# Shaping a minibinder for an immunoglobulin C1-set domain

The target is a mammalian protein containing an immunoglobulin C1-set domain. Its site is a largely hydrophobic stretch of beta strands, bordered by loops and a short helix.

Target sequence: DKNLDADVSPKPTIFLPSIAETKLQKAGTYLCLLEKFFPDIIKIHWQEKKSNTILRSQEGNTMKTNDTYMKFSWLMVPEKSLDKEHRCIVRHENHKNGVDQEIIFPPIKTGMCLRISSVRTLL

The binder has 93 residues and meets the site mainly through helices 3 and 4.

Starting sequence: GRRRERRIERRARRPRRALARAGSIARIRRLARIVQRFALRYAGNSQVRVLWLFADVVLDSDDEDDIREAARLMRFRLLEILQTLRARRRANQ

Predicted structure:
Amino acid sequence: DKNLDADVSPKPTIFLPSIAETKLQKAGTYLCLLEKFFPDIIKIHWQEKKSNTILRSQEGNTMKTNDTYMKFSWLMVPEKSLDKEHRCIVRHENHKNGVDQEIIFPPIKTGMCLRISSVRTLL
Amino acid sequence: GRRRERRIERRARRPRRALARAGSIARIRRLARIVQRFALRYAGNSQVRVLWLFADVVLDSDDEDDIREAARLMRFRLLEILQTLRARRRANQ
Repeated sequence: DKNLDADVSPKPTIFLPSIAETKLQKAGTYLCLLEKFFPDIIKIHWQEKKSNTILRSQEGNTMKTNDTYMKFSWLMVPEKSLDKEHRCIVRHENHKNGVDQEIIFPPIKTGMCLRISSVRTLL
Repeated sequence: GRRRERRIERRARRPRRALARAGSIARIRRLARIVQRFALRYAGNSQVRVLWLFADVVLDSDDEDDIREAARLMRFRLLEILQTLRARRRANQ
């Protein structure tokens, strides 16, 4: 099929906390970047693996980039919670079969730093 | 003639492009250091924290693609913060 622009579901990139942040703030930030989605309506929430409680998080505005959209969402946790698995859950009408996308953020060992590219493919 | 001329042009473009890319990375890292200093002064502000995180990736990575992507995101976040501040000023008038 010549129409290859049909995949406008959100494309995730994750950022894991760094050593520098942990030292400076006694906290770590998990960040989820969603890109190249259309239309602009998107819902993002965060959970810890062993809890159905929606964690209090923050997000930027949805921004237009070319013909699609992008949005950041981030979760700051205290240092003691970094040893737990966290999830970014994304709802968008163009996810296949209407299933929410779960993006897994692994626990962080002391001294570990992960790059953007090392975690892009968790899905 | 033409083959020699094409080879010369290819050689000239390759070195200039490589130097331009290396200089571009150096400029990106200089900006990231400025952003980190700024962000440290406002370390309690969650909106500024994300700028610091992207700058940290720029300075800590040795992968050019990661550096450029983090720099792009740093600039987008800065633009978003400026737009929010502009909107607040209009609402207060």

All structures and outcomes here are computed predictions, untested by experiment. Each step alters the working design, the best one so far. Swapped residues are the binder's, and the partners they touch are the target's.

## The strand face and its borders

Where does Ser61Thr/Glu80Met land, given that Ser61 grazes Arg115, while Glu80 lies against Gly60, Asn61 and Met63 and hydrogen-bonds to Asn61's backbone? Far below the starting design in predicted binding. No reliable placement emerges, perhaps because methionine cannot keep that bond.

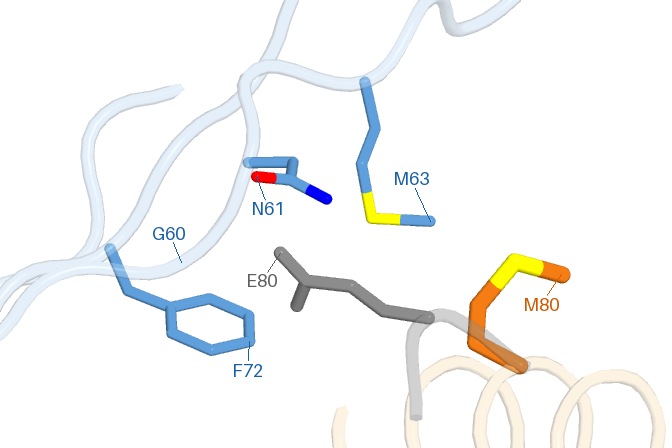
Glu80Met, with the old side chain gray, the new one orange, and target Gly60, Asn61, Met63 and Phe72 blue. Dashes in these pictures mark polar contacts in a single prediction; the text goes by what most predictions agree on, which may be fewer bonds.

Phe54 rests on Phe15, Leu31 and Phe72, and Leu73 on Phe15, Leu33 and Phe72. Does Phe54Ile/Leu73His bind more or less avidly? Far less, the prediction says. The pose becomes uncertain; either lost bulk or added polarity could spoil this hydrophobic patch.

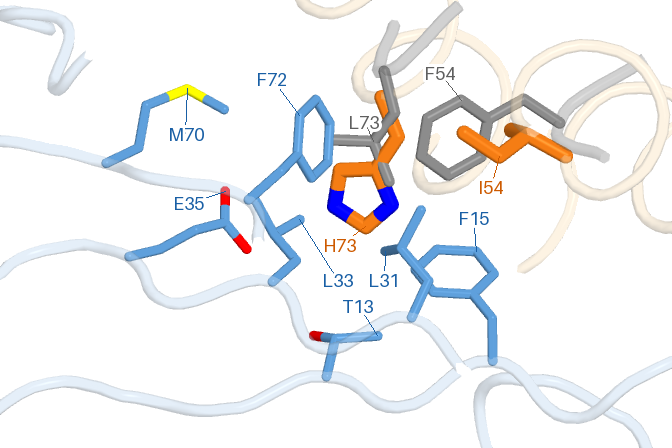
Phe54Ile/Leu73His near target Phe15, Leu31, Leu33 and Phe72.

Is Val50Glu worth making, with Val50 nestled against Leu31 and Trp74? Probably not: binding is predicted to fall sharply. No convincing complex forms, likely because burying a charge is costly.

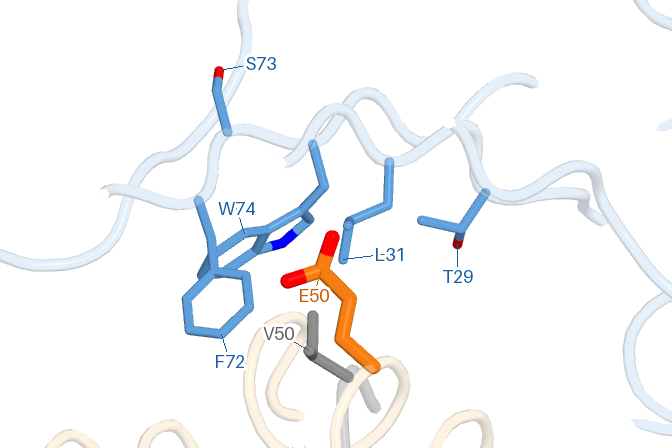
Val50Glu overlaid on the earlier pose, beside target Leu31 and Trp74.

Phe76 touches Thr65 and Met70, and Glu80 holds Asn61's backbone. Where does Phe76Asp/Glu80Arg stand? Far below the working design, as modelled. Its placement is unresolved, and the two charge changes cannot be judged separately.

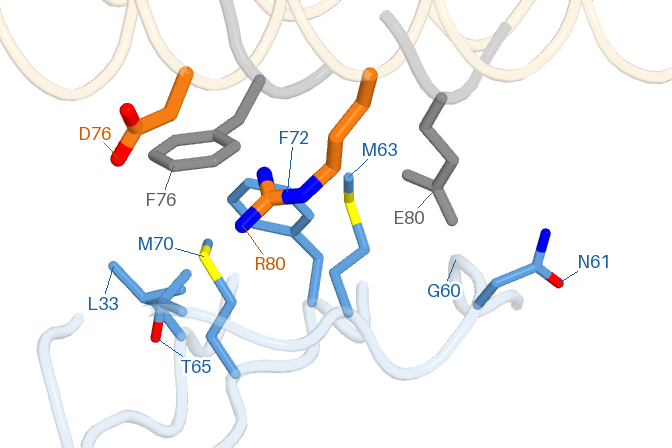
Phe76Asp/Glu80Arg overlaid on the earlier pose, near target Asn61, Met63, Thr65 and Met70.

Does Glu80Phe alone, replacing that same partner of Asn61, tighten or loosen binding? It is predicted to loosen it greatly. The binder finds no dependable seat, suggesting that this target loop prefers glutamate's polar tip.

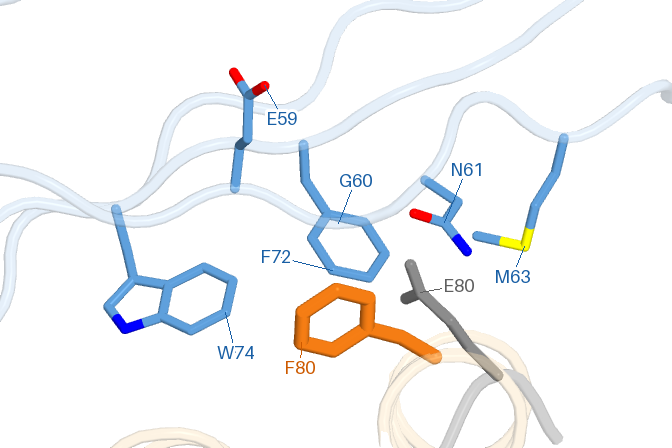
Glu80Phe beside target Gly60, Asn61 and Met63.

Glu69 forms a salt bridge with Arg120 but sits near the like-charged Glu35. Would Glu69Asn pay off? Probably not; weaker binding is expected. The pose is unclear, but asparagine may be too short to replace the Arg120 contact.

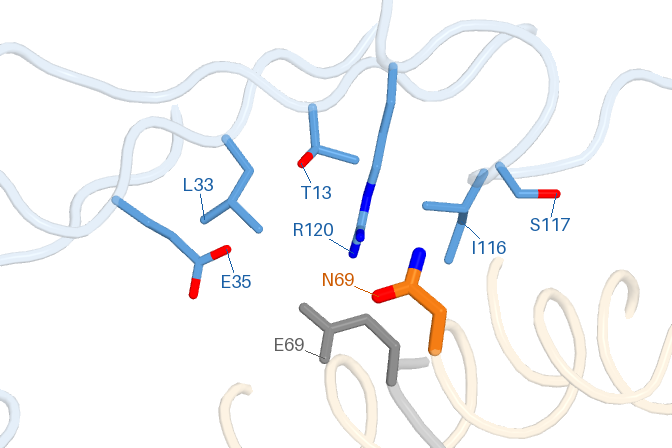
Glu69Asn overlaid on the earlier pose, near target Glu35 and Arg120.

## The target's helix and the polar rim

Trp52 leans on Ala20, Glu21 and Leu24, while Glu80 meets the Asn61 loop. Where does Trp52Arg/Glu80Met land? Far lower in predicted binding. No trustworthy arrangement appears, and losing either the broad ring or the hydrogen bond could be responsible.

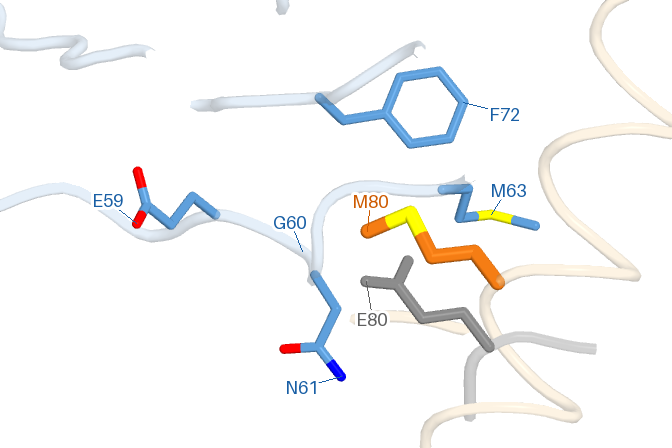
Glu80Met among target Gly60, Asn61, Met63 and Phe72.

Is binding more or less avid with Glu69Tyr/Leu79Arg, which changes the glutamate near Glu35 and Arg120 and a leucine brushing Met63? More avid, by prediction, and this becomes the working design. Tyr69 hydrogen-bonds to Glu35 and lies against it and Arg120, while Arg79 still only brushes Met63. Trading repulsion for a hydrogen bond plausibly helps, though neither swap is tested alone.

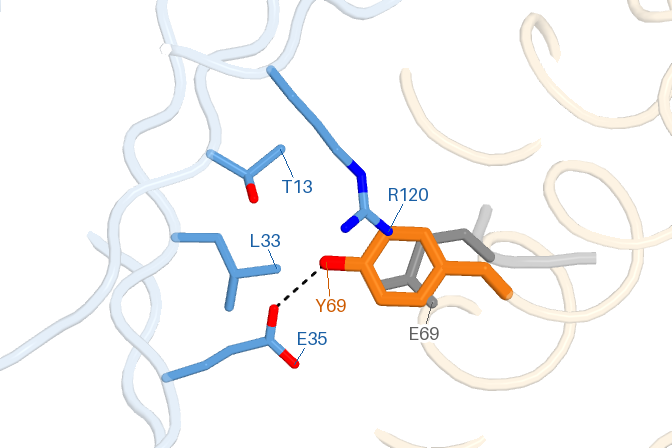
Glu69Tyr with target Thr13, Leu33, Glu35 and Arg120.

Arg49 forms a salt bridge with Glu21 and touches Gln25 and Met76; Glu80 still holds Asn61. Is Arg49Leu/Glu80Gln worthwhile? Probably not, as predicted binding drops. Leu49 retains only Met76, and Gln80 loses the backbone bond. Those losses seem to outweigh a new hydrogen bond from binder Gln47 to target Gln58.

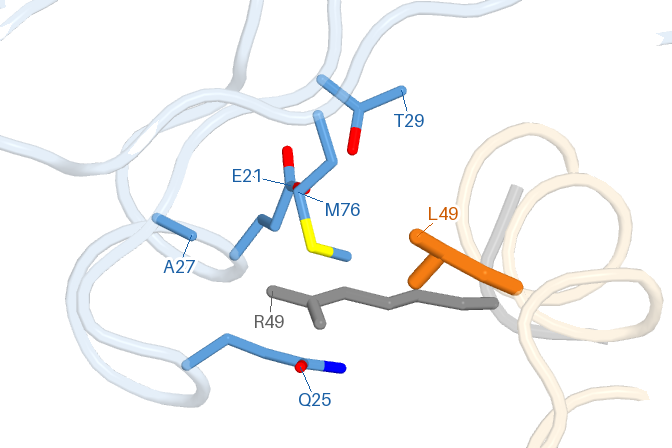
Arg49Leu near target Glu21, Gln25 and Met76.

Where does Leu40Glu land, given that Leu40, on helix 2, only skims Leu24? Below the working design, as computed. Glu40 makes no lasting contact, and binder Leu53 shifts from target Leu31 toward Glu21. Even this fringe may prefer a nonpolar residue.

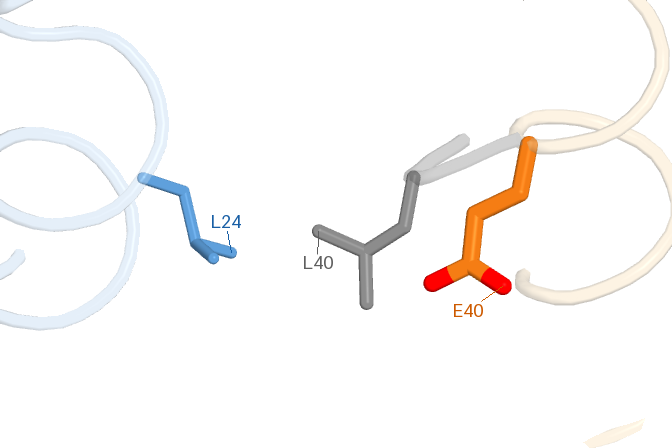
Leu40Glu beside target Leu24.

## The central hydrophobic patch and its neighbours

Arg72 now scarcely reaches Glu35, while Leu73 covers Phe15, Leu33 and Phe72. Does Arg72Ile/Leu73Ala hold more or less tightly? Much less tightly, in the prediction. The complex is poorly defined, possibly because alanine leaves a hollow.

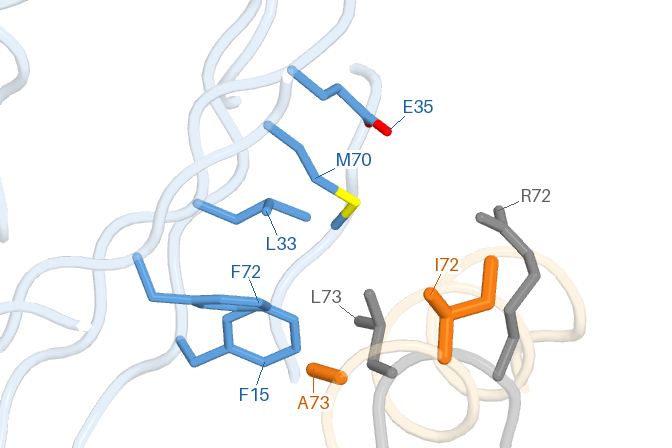
Arg72Ile/Leu73Ala near target Phe15, Leu33, Glu35 and Phe72.

Is Trp52Tyr/Leu73Tyr worth trying, with Trp52 now against Glu21 and Gln25, and Leu73 on that same patch? Probably not; binding is expected to weaken. Tyr52 touches Ala20 and Glu21. Tyr73 meets Leu33 and Met70 and hydrogen-bonds to Glu35, but leaves Phe15 and Phe72. Binder Phe54 also loses Phe72, so poorer central packing may be the cost.

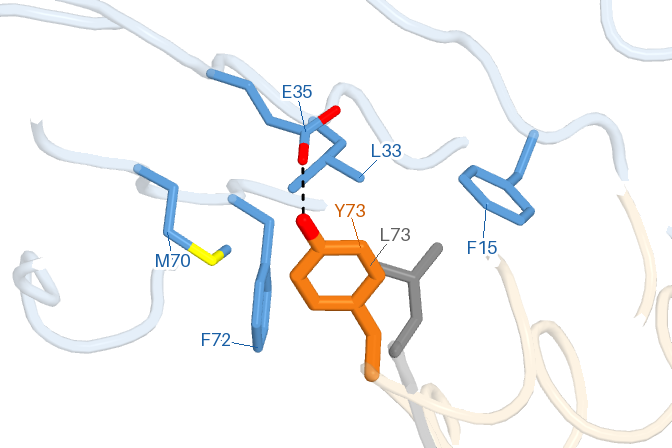
Leu73Tyr among target Phe15, Leu33, Glu35, Met70 and Phe72.

Ser46 lightly contacts Gln58 and Trp74, and Val50 sits on Leu31 and Trp74. Where does Ser46Tyr/Val50Ile come out? Far below the working design in modelled binding. No clear docking results; both swaps add bulk, so crowding is plausible.

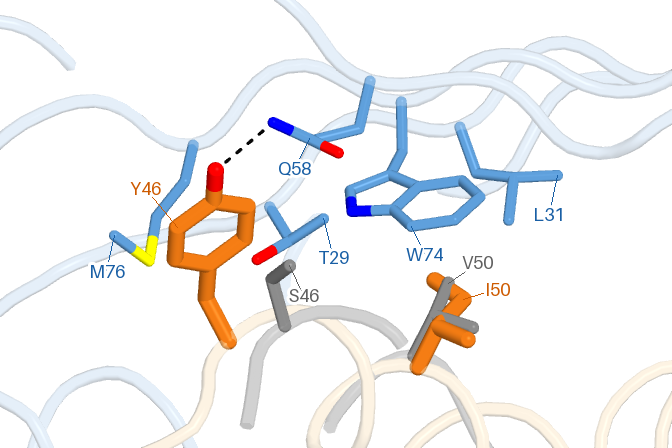
Ser46Tyr/Val50Ile near target Leu31, Gln58 and Trp74.

Does Asp56His, at a residue just grazing Ser18, bind more or less avidly? Far less, according to the prediction. The pose is uncertain, and so faint a contact does not explain the loss.

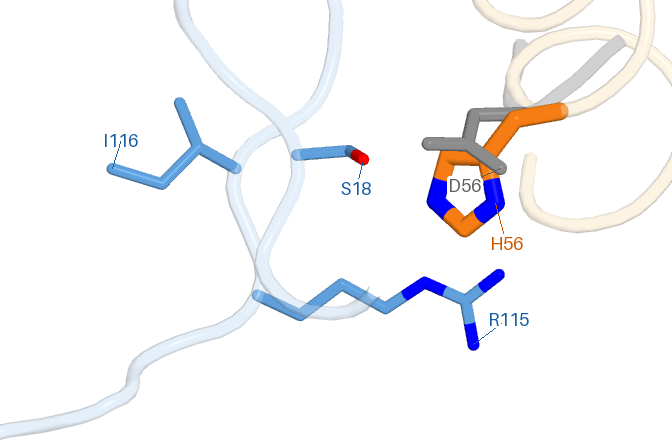
Asp56His overlaid on the earlier pose, near target Ser18, Arg115 and Ile116.

## Around the target's Phe72

Arg77 lies against Trp74. Is Arg77Met worth it? Probably, yes: a gain in binding is predicted, and the swap is kept. Met77 reaches both Phe72 and Trp74, suggesting that a flexible, uncharged chain suits these rings. Binder Arg49 and Glu80 also gain hydrogen bonds to Gln25 and Asn61 respectively, though contacts with target Thr65 and Gly60 lapse.

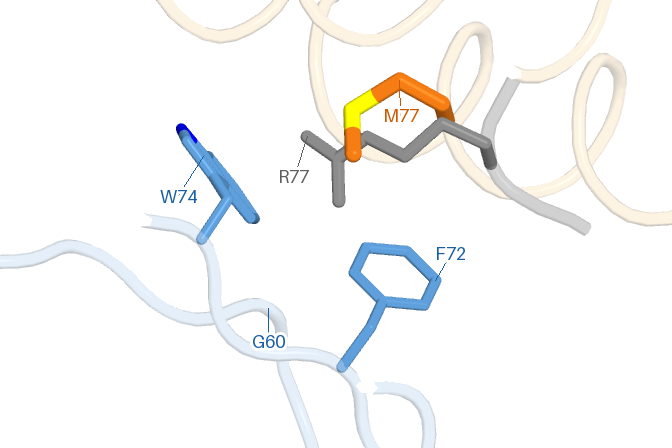
Arg77Met beside target Gly60, Phe72 and Trp74.

Where does Pro15Leu/Phe76Ile land, when Pro15 in helix 1 has no regular partner and Phe76 now covers Met63, Met70 and Phe72? Above the working design in predicted binding, so both swaps carry forward. Ile76 keeps those partners, and Leu15 stays off the interface. Binder Trp52 trades its Gln25 contact for a hydrogen bond to Ser18, and Arg72 regains a salt bridge with Glu35. A better fit or a helix steadied by removing proline could explain the gain.

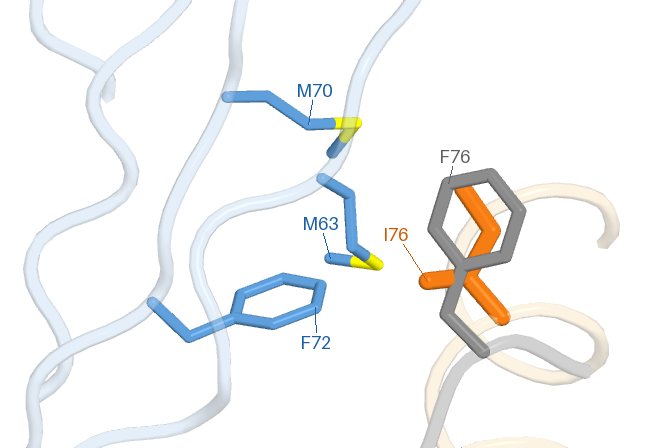
Phe76Ile against target Met63, Met70 and Phe72.

Phe54 spans Phe15, Leu31 and Phe72, while Ala87 has no consistent contact. Is Phe54Leu/Ala87Arg more or less avid? Less avid, as modelled. Leu54 keeps only Phe15, Arg87 merely brushes Asn61, and binder Trp52 loses its bond to Ser18. Leucine probably lacks the ring's reach.

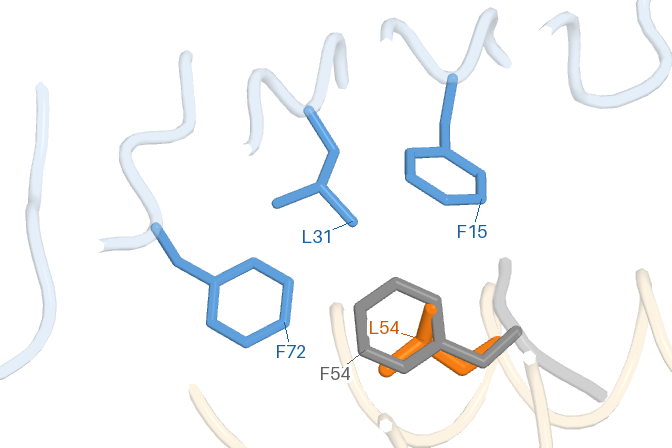
Phe54Leu with target Phe15, Leu31 and Phe72.

## The whole interface

The best design carries Pro15Leu/Glu69Tyr/Phe76Ile/Arg77Met/Leu79Arg. It is predicted to bind far better than the start, with a well-defined interface.

Final sequence: GRRRERRIERRARRLRRALARAGSIARIRRLARIVQRFALRYAGNSQVRVLWLFADVVLDSDDEDDIRYAARLMRIMLREILQTLRARRRANQ

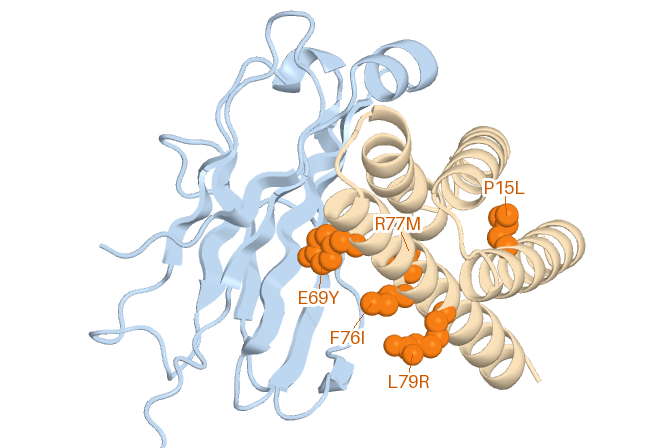
The final complex, with the target pale blue, the binder pale orange and side chains changed from the start as orange spheres.

The predictions favor a closely fitted hydrophobic centre. Binder Val50, Phe54, Leu73 and Met77 cover target Phe15, Leu31, Leu33, Phe72 and Trp74, while Ile76 meets Met63 and Met70. The apparent preferences are a small nonpolar residue at 50, an aromatic ring at 54, aliphatic chains at 73 and 76, and a flexible, uncharged one at 77.

Around the rim, they favor matched polar partners: binder Arg49 with Glu21 and Gln25, Tyr69 and Arg72 with Glu35, Glu80 with Asn61, and Trp52 bonding to Ser18 while lying along the target's helix.

They argue against glutamate at binder positions 40 and 50, and against replacing Glu80 or putting histidine in place of Asp56. Paired swaps also caution, less directly, against shrinking Phe54 or Leu73, making position 73 polar, or enlarging positions 46 and 50 together.